Interviewer: A tryptophan marks this site on acylphosphatase from Hyphomicrobiales, where a helix lies beside a proline-rich loop. The binder is a 91-residue minibinder.

The target sequence is: MTDRAIVHVTVRGRVQGVGYRAWVEDQAILNGLDGWVRNRSDGSVEALFEGPSDDVAAMVAACRMGPPSARVDAVTANPATSDQLKPRQPGGTFSVLPTL

The starting design is: SRLARALIEAFREALRGYEARARNIDGYPIEATMRELHDLIRGHMKLGRELEDLGMMEDPELFRAWEEGYKTGMALYRRFKRRAKELARAQ

Computed backbone of the complex, before any changes:
Amino acid sequence: MTDRAIVHVTVRGRVQGVGYRAWVEDQAILNGLDGWVRNRSDGSVEALFEGPSDDVAAMVAACRMGPPSARVDAVTANPATSDQLKPRQPGGTFSVLPTL
Amino acid sequence: SRLARALIEAFREALRGYEARARNIDGYPIEATMRELHDLIRGHMKLGRELEDLGMMEDPELFRAWEEGYKTGMALYRRFKRRAKELARAQ
């Protein structure tokens, strides 16, 4: 199975200031995924995940739970394109980006 | 609760074995070690979610113990993963 997917995710709830981004980075590393995560000024967390489609799907499902101190109210996930990976740091690894 | 603390301590004790392996990192099969750590950390995440659902993570000492275990496990995993990448580049 070599299907790959790119998925854009927006997470709403009590998800900032609770270690959510660091948790997302950890989970992406554990699942071998590329992409990025960042806070948005509207209080949401935005992420992009790239990798084998089953692993990306598992990552998106995990975002509904988050770390123990988070309260996730909603996860919106949509297909994305490789152009959306551009914000990540060089080296093709998962990145934590500045707040927008 | 005593059971929750015992489960967290069992995880942290298991991590001490991987800390020892990390000090002689080339003496162990790196990919098998990473798979073992991956599974152990995922179990610890599941425990954390269960404790949160029971309201037990409101106890700051319990949460801190769980969190310290989690951070230690991730640091070890990153160290083994870094070594695996170095070995892959040498191929």

How do they meet?

Designer: All structures and effects here come from computation, not experiment. On binder helix 2, His38 and Ile41 rest against target Leu30, Met45 against that tryptophan, Trp23, Arg49 against Met65, and Glu52 against Pro68. On binder helix 3, Trp66 also meets Pro68, while Tyr70, Met74, Tyr77, Arg78 and Lys81 cover the target's Asp26, Ile29 and Leu30. Each variant is compared with the parent, meaning the best design so far.

Interviewer: Tell me if R79E compromises binding.

Designer: No, predicted binding is about the same. Neither arginine nor glutamate at this helix 3 position makes lasting contact with the target, which probably explains why reversing the charge matters so little. Nearby, binder Lys81 trades its packing against target Ile29 for a hydrogen bond to that residue's backbone. The parent keeps Arg79.

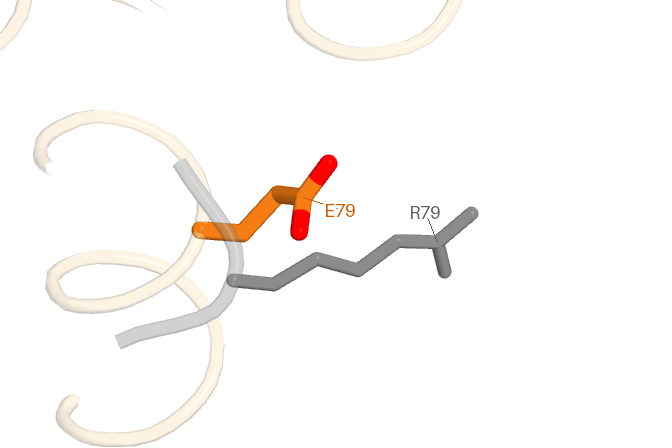
R79E is shown with the old side chain in gray and the new in orange; target residues, blue in other close-ups, are too distant to be drawn. Here and below, any dashes link polar atoms that lie close in one sampled model; the discussion ignores those that don't recur across predictions.

Interviewer: Is binding preserved, improved or reduced following E52Y?

Designer: Preserved, in the prediction. On helix 2, Glu52 lies against target Pro68, whereas the tyrosine settles against target Met65. Binder Phe63 picks up Pro68, and binder Arg42 gains a hydrogen bond to target Asn31. The rearrangement brings no clear net benefit, so the edit is set aside.

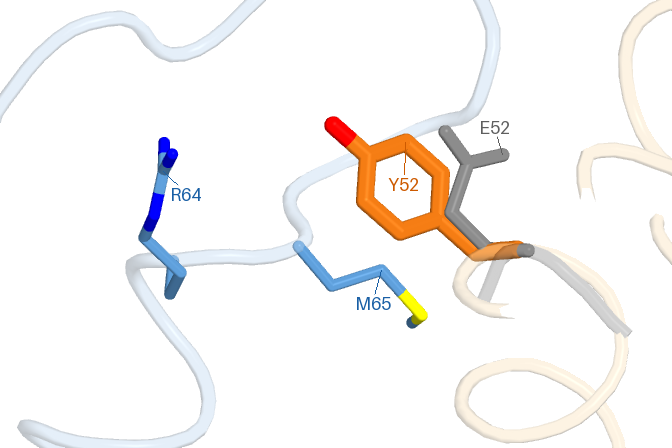
E52Y is shown near target Arg64 and Met65, with the old binder laid onto the new pose.

Interviewer: I'm deciding whether to order the R42Q variant. Does it bind better or worse than the parent?

Designer: Far better; predicted binding improves greatly. Arg42, on helix 2, only grazes target Asn31, but glutamine forms a hydrogen bond with target Gln27. Its shorter, neutral side chain can both donate and accept hydrogen bonds, and seems well matched to that amide. Binder Lys81 also gains a hydrogen bond to the backbone of target Ile29. R42Q is carried forward.

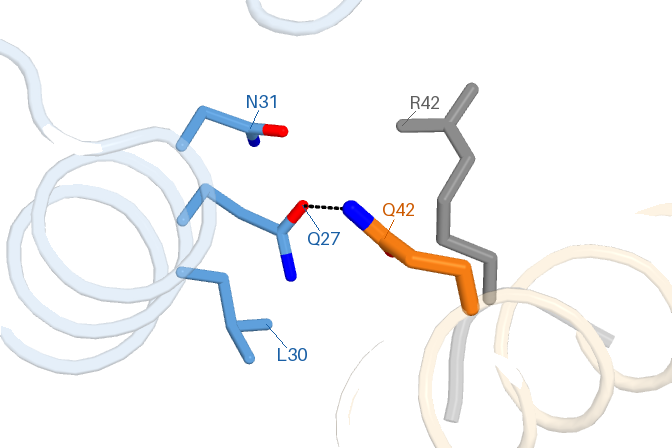
R42Q is shown with target Gln27, Leu30 and Asn31.

Interviewer: Is the Y77R variant a stronger binder than this parent?

Designer: No, it is predicted to be much weaker. Tyr77, on helix 3, lies across target Ile29 and Leu30. The arginine variant has no reliably modelled placement, so its contacts are unknown. A flexible, charged side chain is presumably a poor substitute for a ring covering hydrophobic residues. Tyr77 stays.

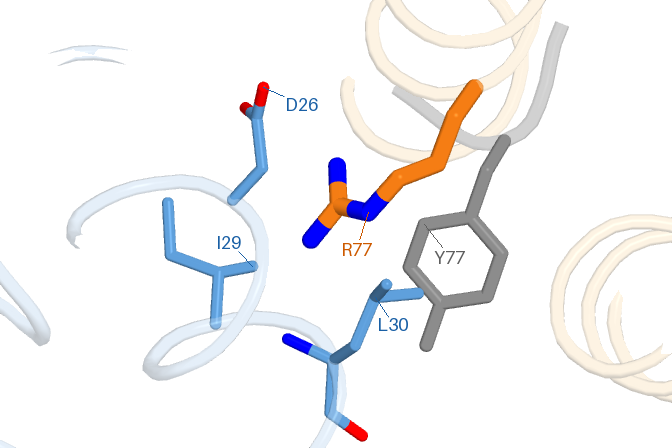
Y77R appears beside target Asp26, Ile29 and Leu30.

Interviewer: Is the R78H variant a weaker or stronger partner for the target?

Designer: Much weaker, the prediction suggests. In the parent, Arg78 on helix 3 forms salt bridges with target Glu25 and Asp26. With histidine, the binding arrangement becomes uncertain. Histidine is shorter and mostly uncharged at neutral pH, so it probably cannot engage that acidic pair in the same way. The edit is dropped.

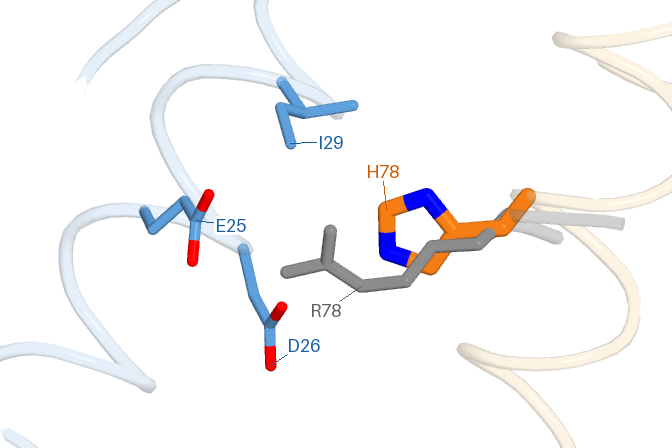
R78H is shown with target Glu25, Asp26 and Ile29.

Interviewer: Tell me if R78F compromises binding.

Designer: Yes, predicted binding is severely compromised, and again no dependable complex emerges. Phenylalanine offers bulk but no charge to pair with target Glu25 and Asp26. Taken with the histidine result, this suggests that the position needs arginine's positive charge, its reach, or both. Arg78 remains.

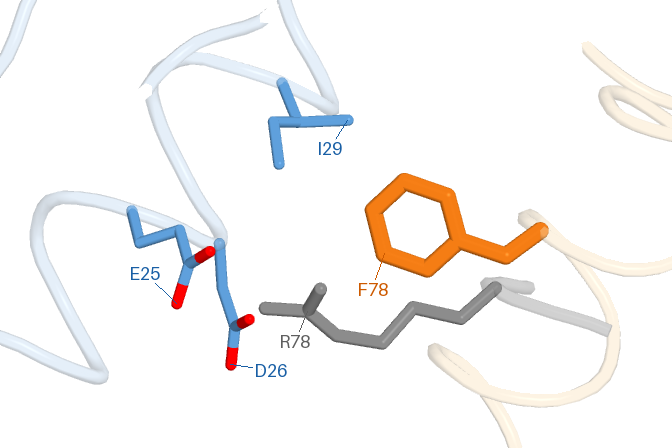
R78F appears beside target Glu25, Asp26 and Ile29.

Interviewer: Following Y70F, is binding preserved, improved or reduced?

Designer: Sharply reduced, as modelled. Tyr70, on helix 3, both leans against target Asp26 and hydrogen-bonds to it. Phenylalanine keeps the ring and removes only the hydroxyl, yet the variant cannot be placed on the target with confidence. That points to the hydrogen bond as important, perhaps because covering a carboxylate is costly without a polar partner. The parent keeps Tyr70.

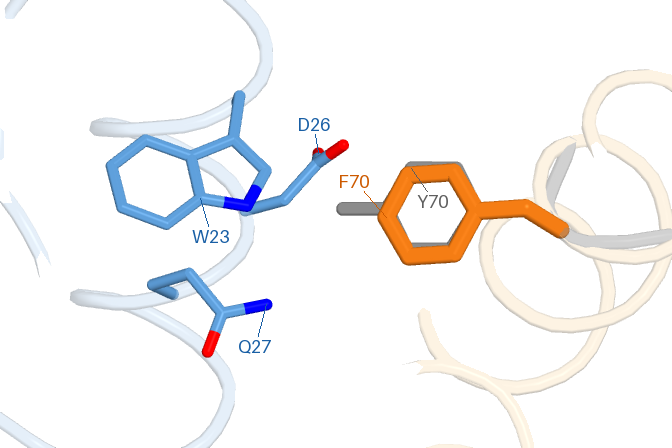
The Y70F variant is laid onto the earlier design's pose, with target Trp23, Asp26 and Gln27 drawn.

Interviewer: Suppose I order R49P. Should I expect better or worse binding than the parent's?

Designer: Worse; computed binding drops. Arg49, on helix 2, rests against target Met65, while proline has no consistent contact with the target. Its small ring probably cannot reach, and because proline lacks a backbone amide hydrogen, it may also disturb the helix. It is not kept.

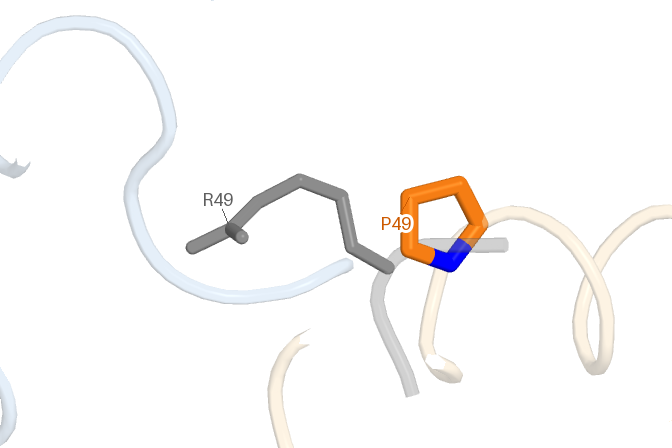
R49P is shown with the old binder laid onto the new pose and no target residue near enough to draw.

Interviewer: Is the R49Y variant a stronger binder than the parent?

Designer: Yes, it is predicted to be stronger. Tyrosine retains the contact with target Met65, extends it to Gly66, and hydrogen-bonds to the Gly66 backbone. Glycine has no side chain to shield its backbone, so a flat ring tipped with a hydroxyl plausibly suits this stretch of loop. This variant becomes the parent.

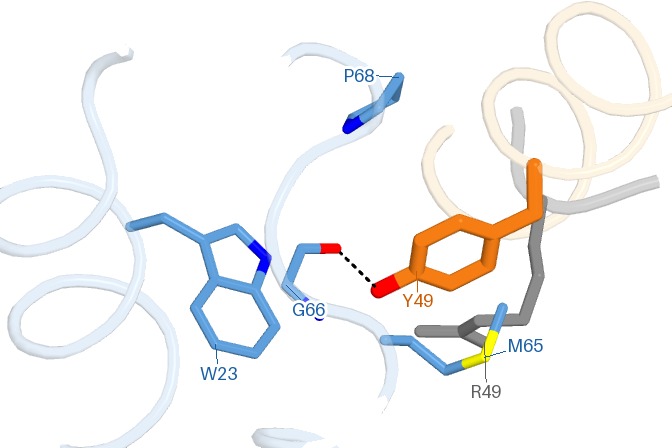
R49Y is shown with target Trp23, Met65, Gly66 and Pro68.

Interviewer: Does M45F make a weaker or stronger partner for the target?

Designer: A far weaker one, according to the prediction. Both methionine and phenylalanine at this helix 2 position contact target Trp23, but in the variant, binder Tyr49 loses its hydrogen bond to the backbone of target Gly66. Flexible methionine may mould itself to the tryptophan, where a rigid ring pushes the neighbouring helical turn out of position. Met45 stays.

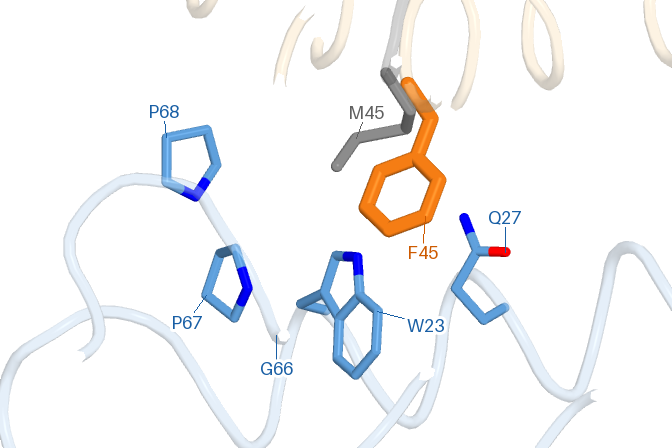
M45F appears with target Trp23, Gln27 and the loop from Gly66 to Pro68.

Interviewer: Tell me whether Q42F compromises binding.

Designer: Yes, the expected loss is large. Phenylalanine cannot reproduce the hydrogen bond from binder Gln42 to target Gln27, and the variant's position on the target is unresolved. Since glutamine also far outperforms arginine here, a polar side chain of moderate length seems to fit best. Gln42 is retained.

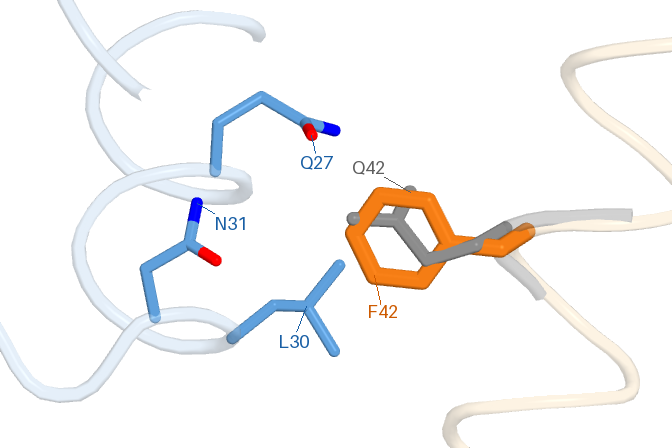
Q42F is shown beside target Gln27, Leu30 and Asn31.

Interviewer: Is binding preserved, improved or reduced with E52K?

Designer: Improved, in the model. Lysine keeps glutamate's contact with target Pro68 and adds hydrogen bonds to the backbones of Pro68 and Ala70. Its amino group can donate to backbone carbonyls, which a glutamate carboxylate cannot, and that likely underlies the gain. Binder Met45 and Tyr49 now reach Pro68 as well. E52K joins the parent.

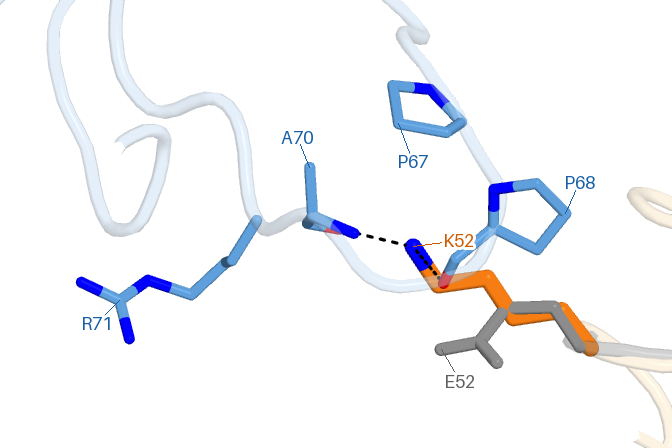
E52K is shown with target Pro67, Pro68, Ala70 and Arg71.

Interviewer: I'm considering ordering K52M. Does it bind better or worse than the parent?

Designer: Worse; predicted binding falls. Methionine still touches target Pro68, but the backbone hydrogen bonds to Pro68 and Ala70 disappear, and binder Met45 loses its Pro68 contact. Methionine is also long and flexible, so lysine's advantage appears to lie in its charged tip. Lys52 stays.

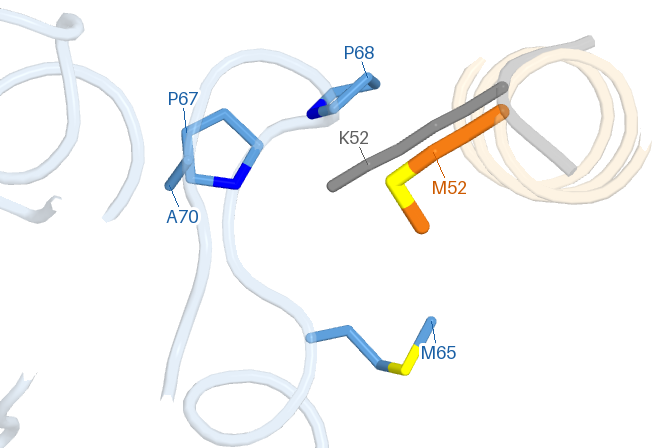
K52M appears with target Met65, Pro67, Pro68 and Ala70.

Interviewer: Is the Y49A variant a stronger binder than the parent?

Designer: No, it is computed to be far weaker. Alanine still meets target Met65, but gives up tyrosine's contacts with Gly66 and Pro68, including the Gly66 hydrogen bond. Elsewhere, binder Gln42 loses its hydrogen bond to target Gln27, binder Met45 comes away from Pro68, and binder Lys52 loses its bond to the Pro68 backbone. A new contact between binder Phe63 and Pro68 does not compensate. The tyrosine seems to help seat the whole of helix 2, and it is kept.

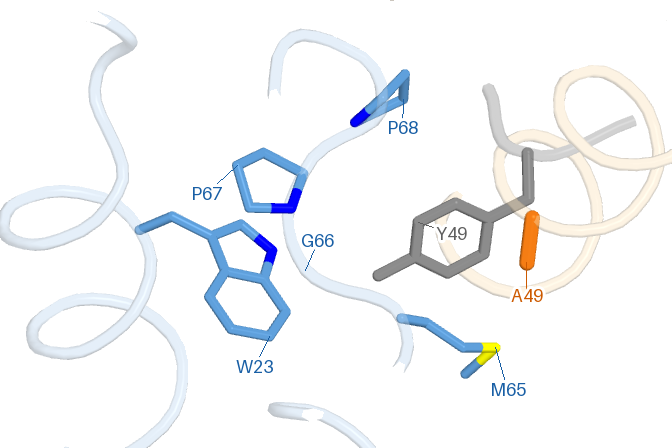
Y49A is shown with target Trp23 and the stretch from Met65 to Pro68.

Interviewer: Is the Y49E variant a weaker or stronger partner?

Designer: Much weaker, it appears from the model. Glutamate touches only target Met65. Again binder Gln42 loses its bond to target Gln27, and binder Met45 its contact with target Pro68. Arginine, alanine and glutamate all reach Met65, so tyrosine's advantage probably comes from engaging the loop beyond it. The parent is unchanged.

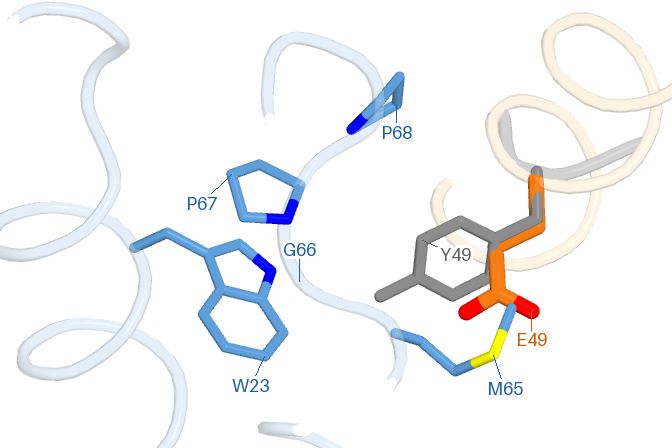
Y49E appears with target Trp23 and the stretch from Met65 to Pro68.

Interviewer: Tell me if M57L compromises binding.

Designer: It doesn't; it is predicted to strengthen it. This residue sits in a binder loop, and both side chains lie against target Pro68. The only other change is that binder Tyr49 no longer packs against target Gly66, although their hydrogen bond persists. The contacts don't explain the gain. M57L is carried forward.

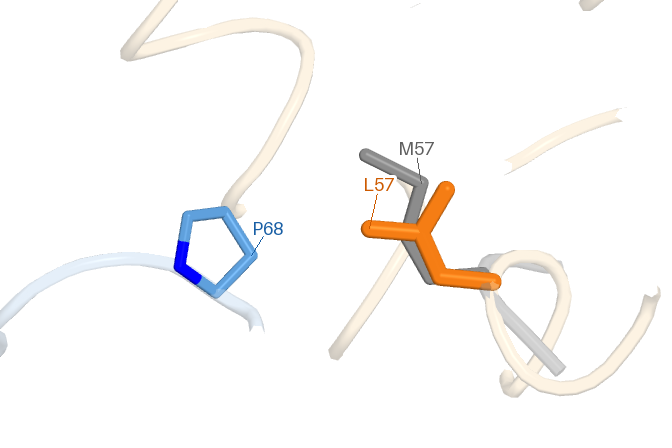
M57L is shown beside target Pro68.

Interviewer: Which design comes out best overall?

Designer: The one combining R42Q, R49Y, E52K and M57L. It is predicted to bind far better than the starting design, and its interface is modelled with confidence.

Its sequence is: SRLARALIEAFREALRGYEARARNIDGYPIEATMRELHDLIQGHMKLGYELKDLGMLEDPELFRAWEEGYKTGMALYRRFKRRAKELARAQ

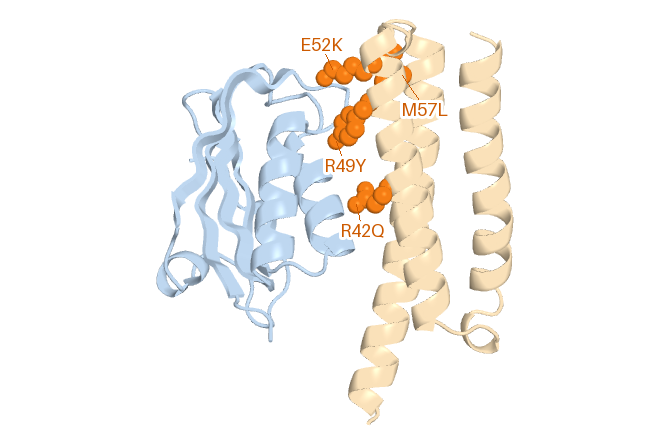
The whole final complex is shown with the target in pale blue, the binder in pale orange, and side chains that differ from the start as orange spheres.

Interviewer: What does this target want from a binder?

Designer: Along the target helix, the predictions favor closely matched polar partners: binder Gln42 for Gln27, the Tyr70 hydroxyl for Asp26, and Arg78 for Glu25 and Asp26. They also favor binder Tyr77 over the hydrophobic Ile29 and Leu30, and flexible Met45 against Trp23.

At the target loop, they favor surrounding Pro68, with binder Leu57 among the residues that do so, and bonding to the backbone: binder Tyr49 to Gly66, and Lys52 to Pro68 and Ala70. The binder's His38, Ile41, Trp66, Met74 and Lys81 also make contact, though no variant tests them.

On the binder, the predictions argue against phenylalanine at 42, 45, 70 or 78, histidine at 78, arginine at 77, proline, alanine or glutamate at 49, and giving up lysine's amino group at 52. They favor packing that keeps the neighbouring hydrogen bonds and salt bridges intact.